# Fitting a nanobody to ribosomal protein uL10

The surface this nanobody covered was a patchwork of helices and loops, with the edge of a sheet along one side. Hydrophobic side chains lay across much of it, interspersed with serines, glutamates and lysines. It belonged to the large ribosomal subunit protein uL10 of Mycoplasma capricolum subsp. capricolum. All structures here were computed, and every verdict on binding came from a prediction rather than a measurement.

Target sequence: MSNSRPAHARKAEIVAEIVSKIKSAQGVAIAEYKHLTVAKMTELRVQALKQNIDIKVYKDSLVRRAVEELGLVDLIPFLTQQNVFIFSNEDSISAAKLVANFAKKNEALKLKAGIYEGKVVDTAGINEVASLPSKEELYSMFASSLLYPLRKVMAAINAVAETRN

Starting nanobody, 121 residues: QWQLVESGGGLVQAGGSLRLSCTASGFSISIYVMGWYRQTAGNEREWVALIAPSGFTDYADSVKGRFTISRDNAKNTVYLQMNSLKPEDTAVYYCTALKVTSSGPILEEYWGQGTPVTVSS

Backbone model:
Amino acid sequence: MSNSRPAHARKAEIVAEIVSKIKSAQGVAIAEYKHLTVAKMTELRVQALKQNIDIKVYKDSLVRRAVEELGLVDLIPFLTQQNVFIFSNEDSISAAKLVANFAKKNEALKLKAGIYEGKVVDTAGINEVASLPSKEELYSMFASSLLYPLRKVMAAINAVAETRN
Amino acid sequence: QWQLVESGGGLVQAGGSLRLSCTASGFSISIYVMGWYRQTAGNEREWVALIAPSGFTDYADSVKGRFTISRDNAKNTVYLQMNSLKPEDTAVYYCTALKVTSSGPILEEYWGQGTPVTVSS
């Protein structure tokens, strides 16, 4: 390394990283982790890795600068205490679902807010996002005939069966 | 209070294209599974496409590669771009909105009035 950079320049690089991650993410979840043990945080990181979900701890002041640059100022009131930031690039809901599911068994992790469809959502909103069906859950619902016209499929199946009999 | 209004239907020659729109009022589509169904005379409604809150899309086999569902949450509108239209695509097309969670059941179900599409040979 031929050059050292001032501390201000390093903070600016972190702010730029946060901006980039938020721009590229389809969904962002923010959770307080203050009393979460190191062992439990490691477990969360392993689960995130298996789902290609990015998970980072950032200082609230640097995240504040990033969201101000992005025009996401409604997020600022939630940038208190010790927060972990969860980014999903493959869909808009999996970051929220991961945190909400983990928090069910780990009360120290508290889902606070997020970004959904480019908009800031509060605690009630991010919990609602976490309740939305995943791709796998939607396919499971296909068996209930509510998402597809199973009446037509069932009628065709029955007609073939009746013809064979 | 709640309403789905389809538009963009009409008469088109085979091989042509048509873009259907569905604008919601009274609720935000961003948390709904949005979809399109179609119905021909004397038949039950047939599912065509869906777009989930997550962004996941899926299509009936008969329209894959020809139809594209999309949404604009800011305009509260869902679209169905129908390309390479065939006479078999002639139907009344219905927009749907389902509010459903991972644990079920369906909490809300809305249907539009339908917009007719006729594909001439």

Residues are numbered sequentially along each chain, without an antibody numbering scheme.

At the start, all three binding loops touched the target. In CDR1, I31 rested on target L132. In CDR2, P53 met the same leucine, L50 lay against target F142, and F56 covered target K135, L138 and Y139. In CDR3, K99 formed a salt bridge with target E128, and V100 touched target M141. Each candidate was built on the best design so far, called the parent, and compared with it.

## CDR3 and the hydrophobic patch

The first candidate carried V100M, and it was predicted to bind more weakly than the parent. Valine had sat against target M141, but with methionine the nanobody could not be placed reliably. The longer side chain may have fitted poorly, though there were no trustworthy contacts to confirm that.

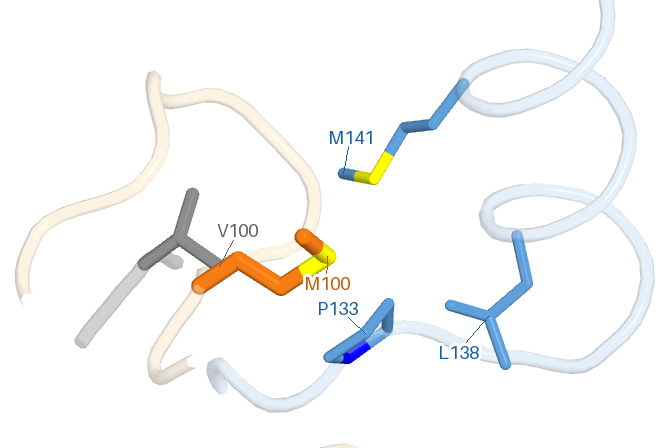
V100M, with the old side chain in gray, the new one in orange, and target P133, L138 and M141 in blue. Only one of the repeated predictions is pictured each time, with dashes for its possible hydrogen bonds; some don't hold up in repeat predictions, and the text doesn't count them.

Once L50W+L98F+V100I was made, binding was expected to stay about level. Tryptophan at 50 kept target F142 and added L147 and R151. Binder position 98, previously without a steady partner, also reached target R151, while isoleucine at 100 touched target P133 as well as M141. The wider contact brought no clear benefit, and the parent stayed.

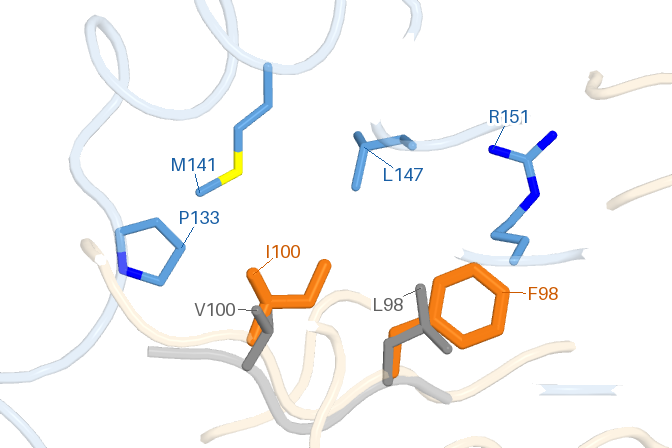
V100I and L98F near target P133, M141, L147 and R151, with the old binder laid onto the new pose.

## CDR1 and CDR2 around target Y116 and L132

When S30M+I31F+L98Q was introduced, the modelled complex was probably weaker. Methionine at 30 kept the backbone hydrogen bond to target Y116 and also leaned on that residue. Phenylalanine at 31 exchanged target L132 for Y116 and E128, and glutamine at 98 found target Y148. The nanobody shifted, and its T101 lost target S131. These substitutions were not kept.

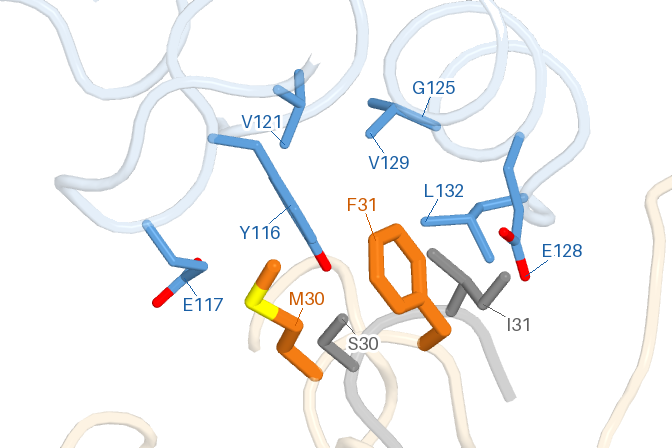
I31F and S30M beside target Y116, E117, E128 and L132.

The prediction for I31F+S54N+D58E was improved binding. This time phenylalanine at 31 retained target L132 while adding Y116, E128 and V129. Position 54 gave up target I93 and only grazed its neighbours, whereas position 58 went from brushing target Y139 to resting on F142. In the shifted pose, binder W47 also met target F142, and binder A52 met target L138.

The ring at 31 plausibly covered its patch better than isoleucine. However, it had also appeared in the previous candidate, so it could not take the credit alone. This design became the parent.

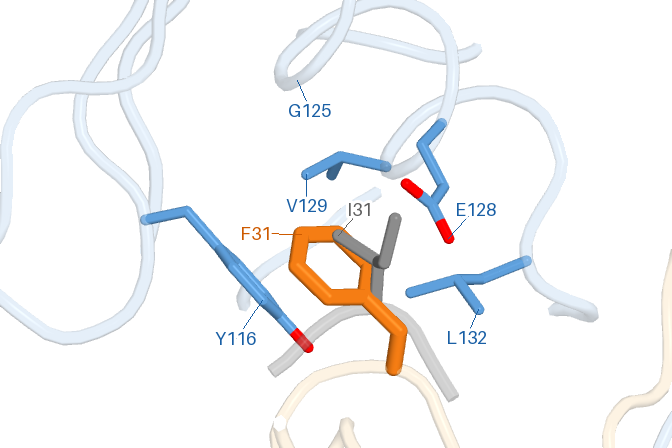
I31F among target Y116, G125, E128, V129 and L132.

With S30I+A52G+P105R, the computed complex seemed far more loosely bound. In the parent, the S30 backbone had bonded to target Y116, A52 had touched target L138, and P105 in CDR3 had no steady partner. No dependable pose emerged afterwards. Adding a glycine and removing a proline may have loosened the loops, but contacts could not settle the cause.

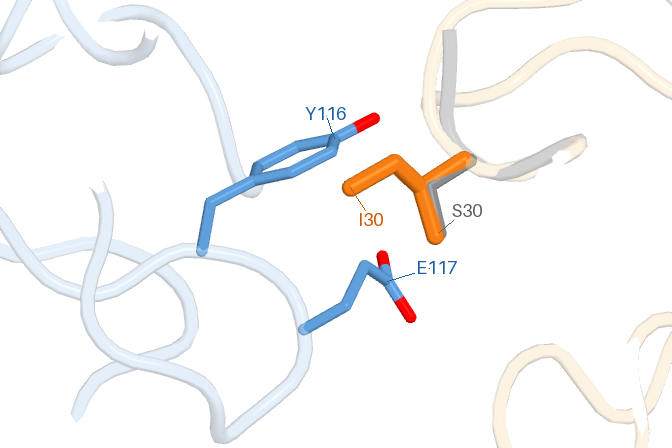
S30I next to target Y116 and E117.

Set against the parent, P53F+N54D+E58R was predicted to bind far more tightly. Proline at 53 had touched target L132, and phenylalanine extended that to I93 and P133, a nonpolar cluster well suited to a ring. Aspartate at 54 replaced glancing contacts with hydrogen bonds to the side chain and backbone of target S92, despite sitting near the like charge of target D91. Arginine at 58 lay along target Y139 as well as F142, as its long, flat-ended side chain allows. All three substitutions were carried forward.

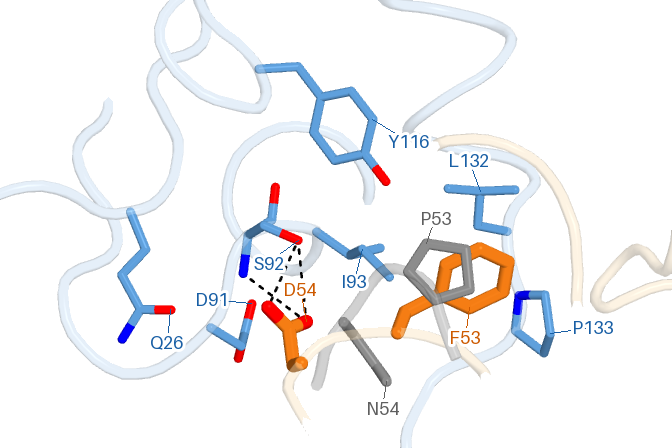
N54D and P53F with target D91, S92, I93, L132 and P133.

Once F31K+D54Y+L98Q was in place, binding was expected to fall sharply. Lysine at 31 gained a salt bridge to target E128 but lost V129. Tyrosine at 54 abandoned target S92 for the P133 backbone and nearby residues, and glutamine at 98 settled on target M154, which leucine had only skimmed. The pose moved, taking binder F53 off target I93. The new salt bridge apparently could not repay these losses.

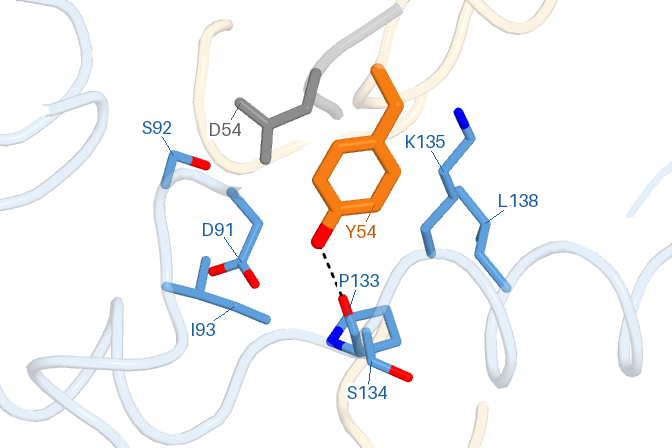
D54Y amid target D91, S92, P133, S134, K135 and L138.

## Along the target helices and the CDR3 flank

When E109V was introduced near the end of CDR3, the predicted complex was essentially no tighter or looser. Glutamate had touched target M154 and made a backbone hydrogen bond to N158, while valine lay against target M154, I157 and N158. As the pose shifted, binder E44 gained a salt bridge to target R151, and binder V100 lost target M141 and L147. Gains and losses may have cancelled, and the parent was retained.

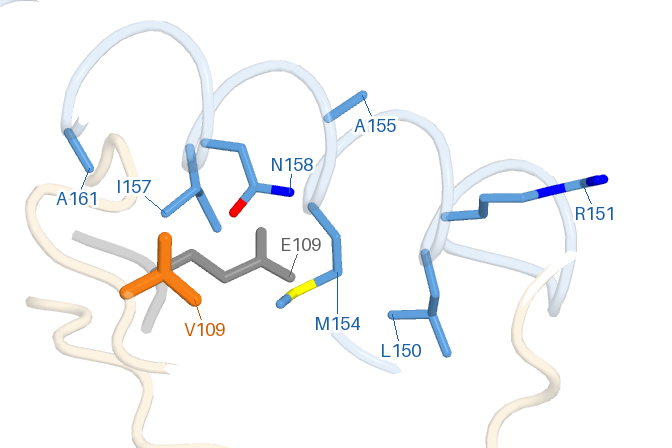
E109V near target R151, M154, I157 and N158.

For S30L+L50Q+V100Y, the model gave greatly impaired binding. Leucine at 30 touched target Y116 and E117 but lacked the backbone hydrogen bond. Glutamine at 50 kept target F142 and lost L147. Tyrosine at 100 also lost target L147, while adding L138 and F142, and binder A52 and W47 lost their hold on those two residues. Crowding by the tyrosine, or a polar glutamine on a greasy surface, could have been responsible.

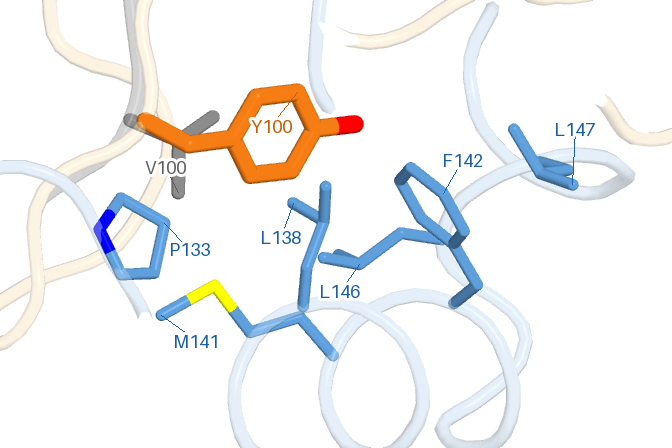
V100Y with target P133, L138, M141, F142 and L147.

With F31M+F56A+L98V, the modelled complex looked much looser. Methionine at 31 preserved the ring's partners and added target L132. Alanine at 56 kept target Y139 but no longer reached L138, and valine at 98 lost even leucine's faint contacts. The nanobody moved, separating its F53 from target I93. Removing the ring at 56 was a plausible cause, though it was not tested alone.

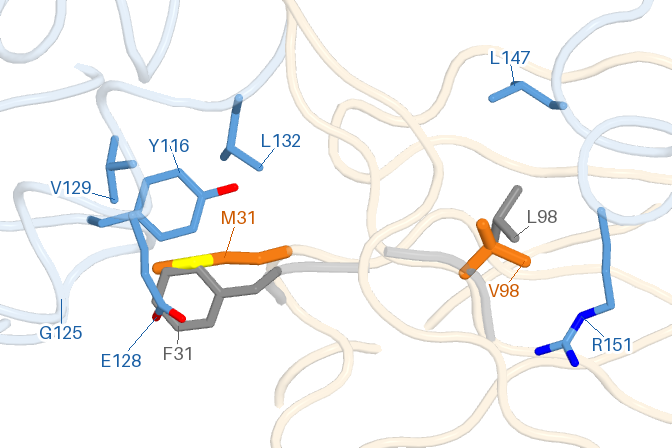
F31M and L98V with target Y116, E128, V129, L132, L147 and R151.

Compared with the parent, S30K+D54T+R58L was predicted to bind far more weakly. Lysine at 30 maintained the backbone bond to target Y116. Threonine at 54 touched target D91 and I93 but made none of aspartate's hydrogen bonds to S92, and leucine at 58 held target Y139 without F142. CDR2 thus seemed to have given up both polar anchoring and reach.

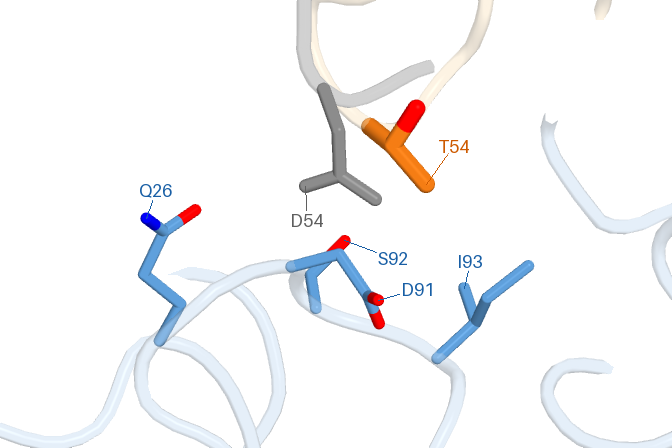
D54T beside target Q26, D91, S92 and I93.

Once F53L+V100F+T101L was made, binding was expected to drop steeply. The parent's F53 and V100 had both touched target P133, with binder T101 nearby on target S131. Reshaping all three together may have spoiled the fit around that loop, but the pose was too uncertain to interpret.

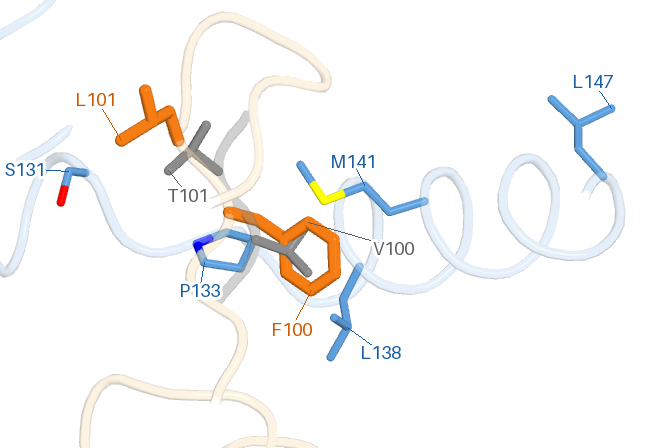
V100F and T101L near target S131, P133, M141 and L147.

When L107V+E108V+E109V was introduced, the computed complex was weaker. Position 107 moved from target M154 to I157, and position 108, formerly just grazing M154, lay against both. Position 109 lost target M154 and its backbone bond to N158. The pose also shifted, pulling binder W47 from target F142 and binder F53 from target I93. A greasier CDR3 flank apparently did not compensate.

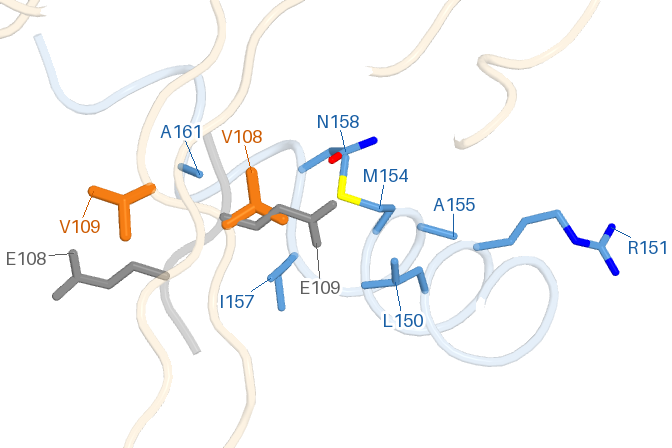
E109V and E108V alongside target M154, I157, N158 and A161.

## CDR2 between the target's S92 and P133 loops

The prediction for D54S+F56Y+R58D was severely impaired binding. Serine at 54 still hydrogen-bonded to target S92, so those bonds alone were not enough. Tyrosine at 56 kept target L138 but traded Y139 for K135, and aspartate at 58 lost target Y139 and scarcely reached F142. The pose shifted, and poorer coverage of those target rings may have contributed to the decline.

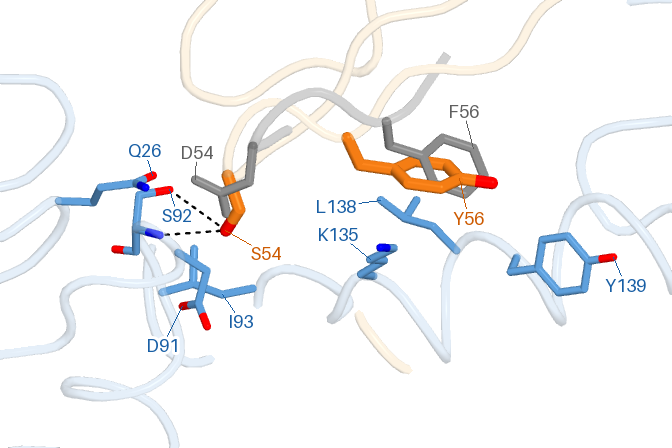
D54S and F56Y with target D91, S92, K135, L138 and Y139.

With F53P, the predicted complex seemed far more loosely bound. Restoring the original proline removed the ring that had covered target I93, L132 and P133, and left no reliable pose. Because this substitution stood alone, it showed that the parent's modelled binding depended heavily on position 53.

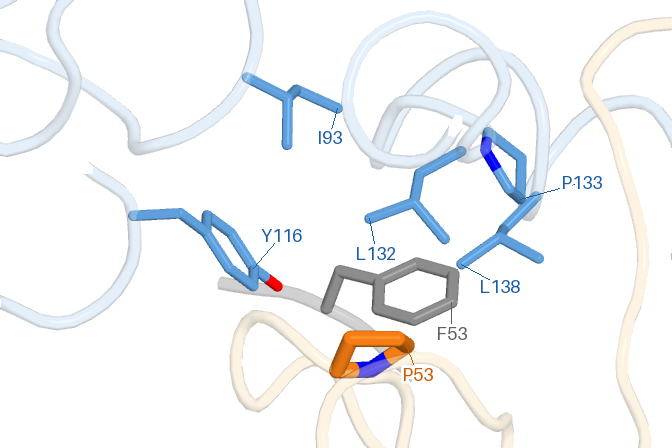
F53P among target I93, Y116, L132, P133 and L138.

Against the same parent, F53W was predicted to bind slightly more tightly. Tryptophan kept target I93, L132 and P133, reached L138, and hydrogen-bonded to the P133 backbone. Its indole offers more surface than phenylalanine and an NH donor too, which probably explained the small gain. Binder D54 also picked up a backbone bond to target K135, although binder A52 lost target L138. This candidate became the parent.

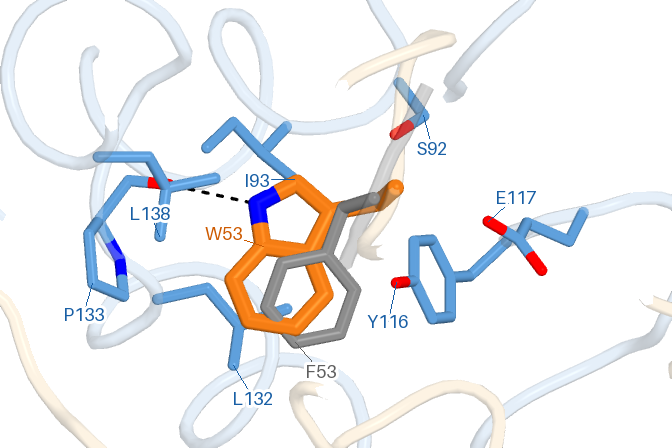
F53W among target S92, I93, L132, P133 and L138.

Once S30I+D54E+T101N was added, binding was expected to remain about the same. Isoleucine at 30 kept the backbone bond to target Y116 and lay against Y116, E117 and K119. Glutamate at 54 still bonded to the backbone of target S92, though not its side chain, and asparagine at 101 stayed on target S131. Binder W53 lost target I93, perhaps offsetting the additions. The parent was unchanged.

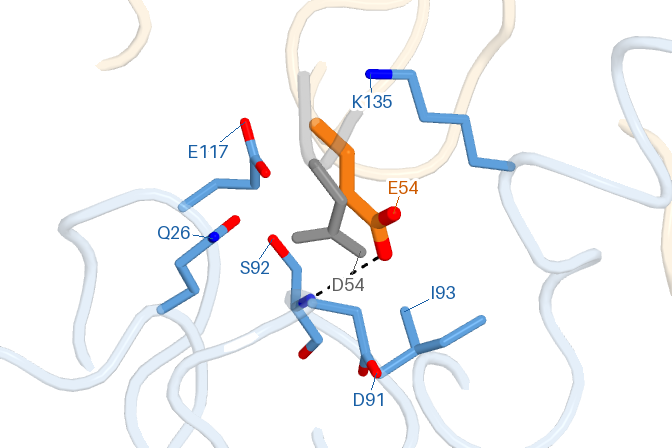
D54E near target D91, S92, E117 and K135.

When V33I+D54Q+R58M was introduced, the modelled complex was slightly weaker. Isoleucine at 33 in CDR1 firmed up a faint contact with target L138. Glutamine at 54 hydrogen-bonded to target Q26 and S92 but lost the bonds to the S92 backbone and K135. Methionine at 58 covered target Y139 and F142 as arginine had. The cost may have come partly from a shift that parted binder W53 from target I93 and binder L50 from target L147.

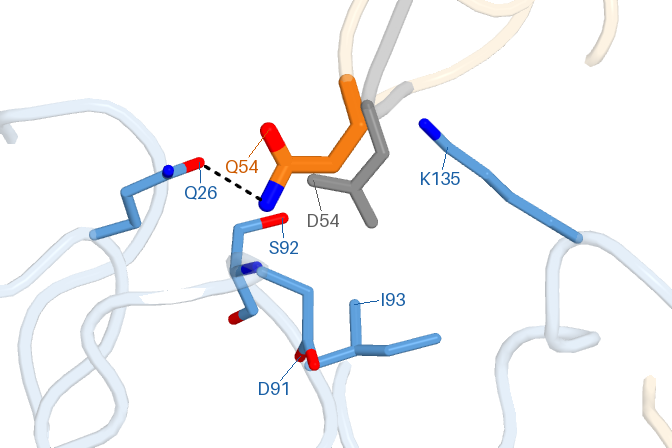
D54Q beside target Q26, D91, S92, I93 and K135.

## The whole interface

The best design was the F53W candidate, which differed from the start by I31F+P53W+S54D+D58R. It was predicted to bind far better than the starting nanobody, with a confidently modelled interface.

Final sequence: QWQLVESGGGLVQAGGSLRLSCTASGFSISFYVMGWYRQTAGNEREWVALIAWDGFTRYADSVKGRFTISRDNAKNTVYLQMNSLKPEDTAVYYCTALKVTSSGPILEEYWGQGTPVTVSS

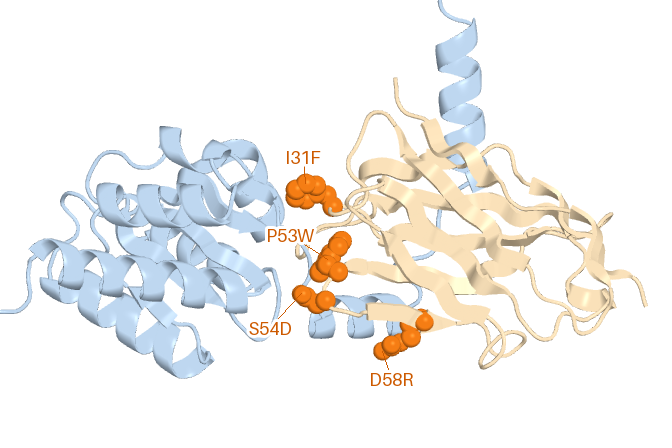
The final complex, with the target in pale blue, the binder in pale orange, and side chains that differ from the start as orange spheres.

Above all, the predictions favored a large aromatic residue at binder position 53, against target I93, L132 and P133, with tryptophan slightly ahead of phenylalanine. Most other preferences came from grouped substitutions and were less certain. They pointed to phenylalanine at 31 over target Y116 and V129, and phenylalanine at 56 over target L138 and Y139. Position 54 suited aspartate, or perhaps glutamate, bonding to the backbone of target S92. Position 58 suited a long side chain such as arginine, spanning target Y139 and F142.

Around that core, the favored designs kept a hydrophobic residue at 50 and a compact valine at 100, where isoleucine also seemed tolerated. Salt bridges from binder R71 to target E117 and from binder K99 to target E128 were present at both start and finish, but neither binder residue was varied. The predictions argued against proline at 53 and methionine at 100 and, more tentatively, against rings at 100 or shorter side chains at 56 and 58. Extra contacts at the edges brought no predicted gain when CDR2 lost part of its own footing.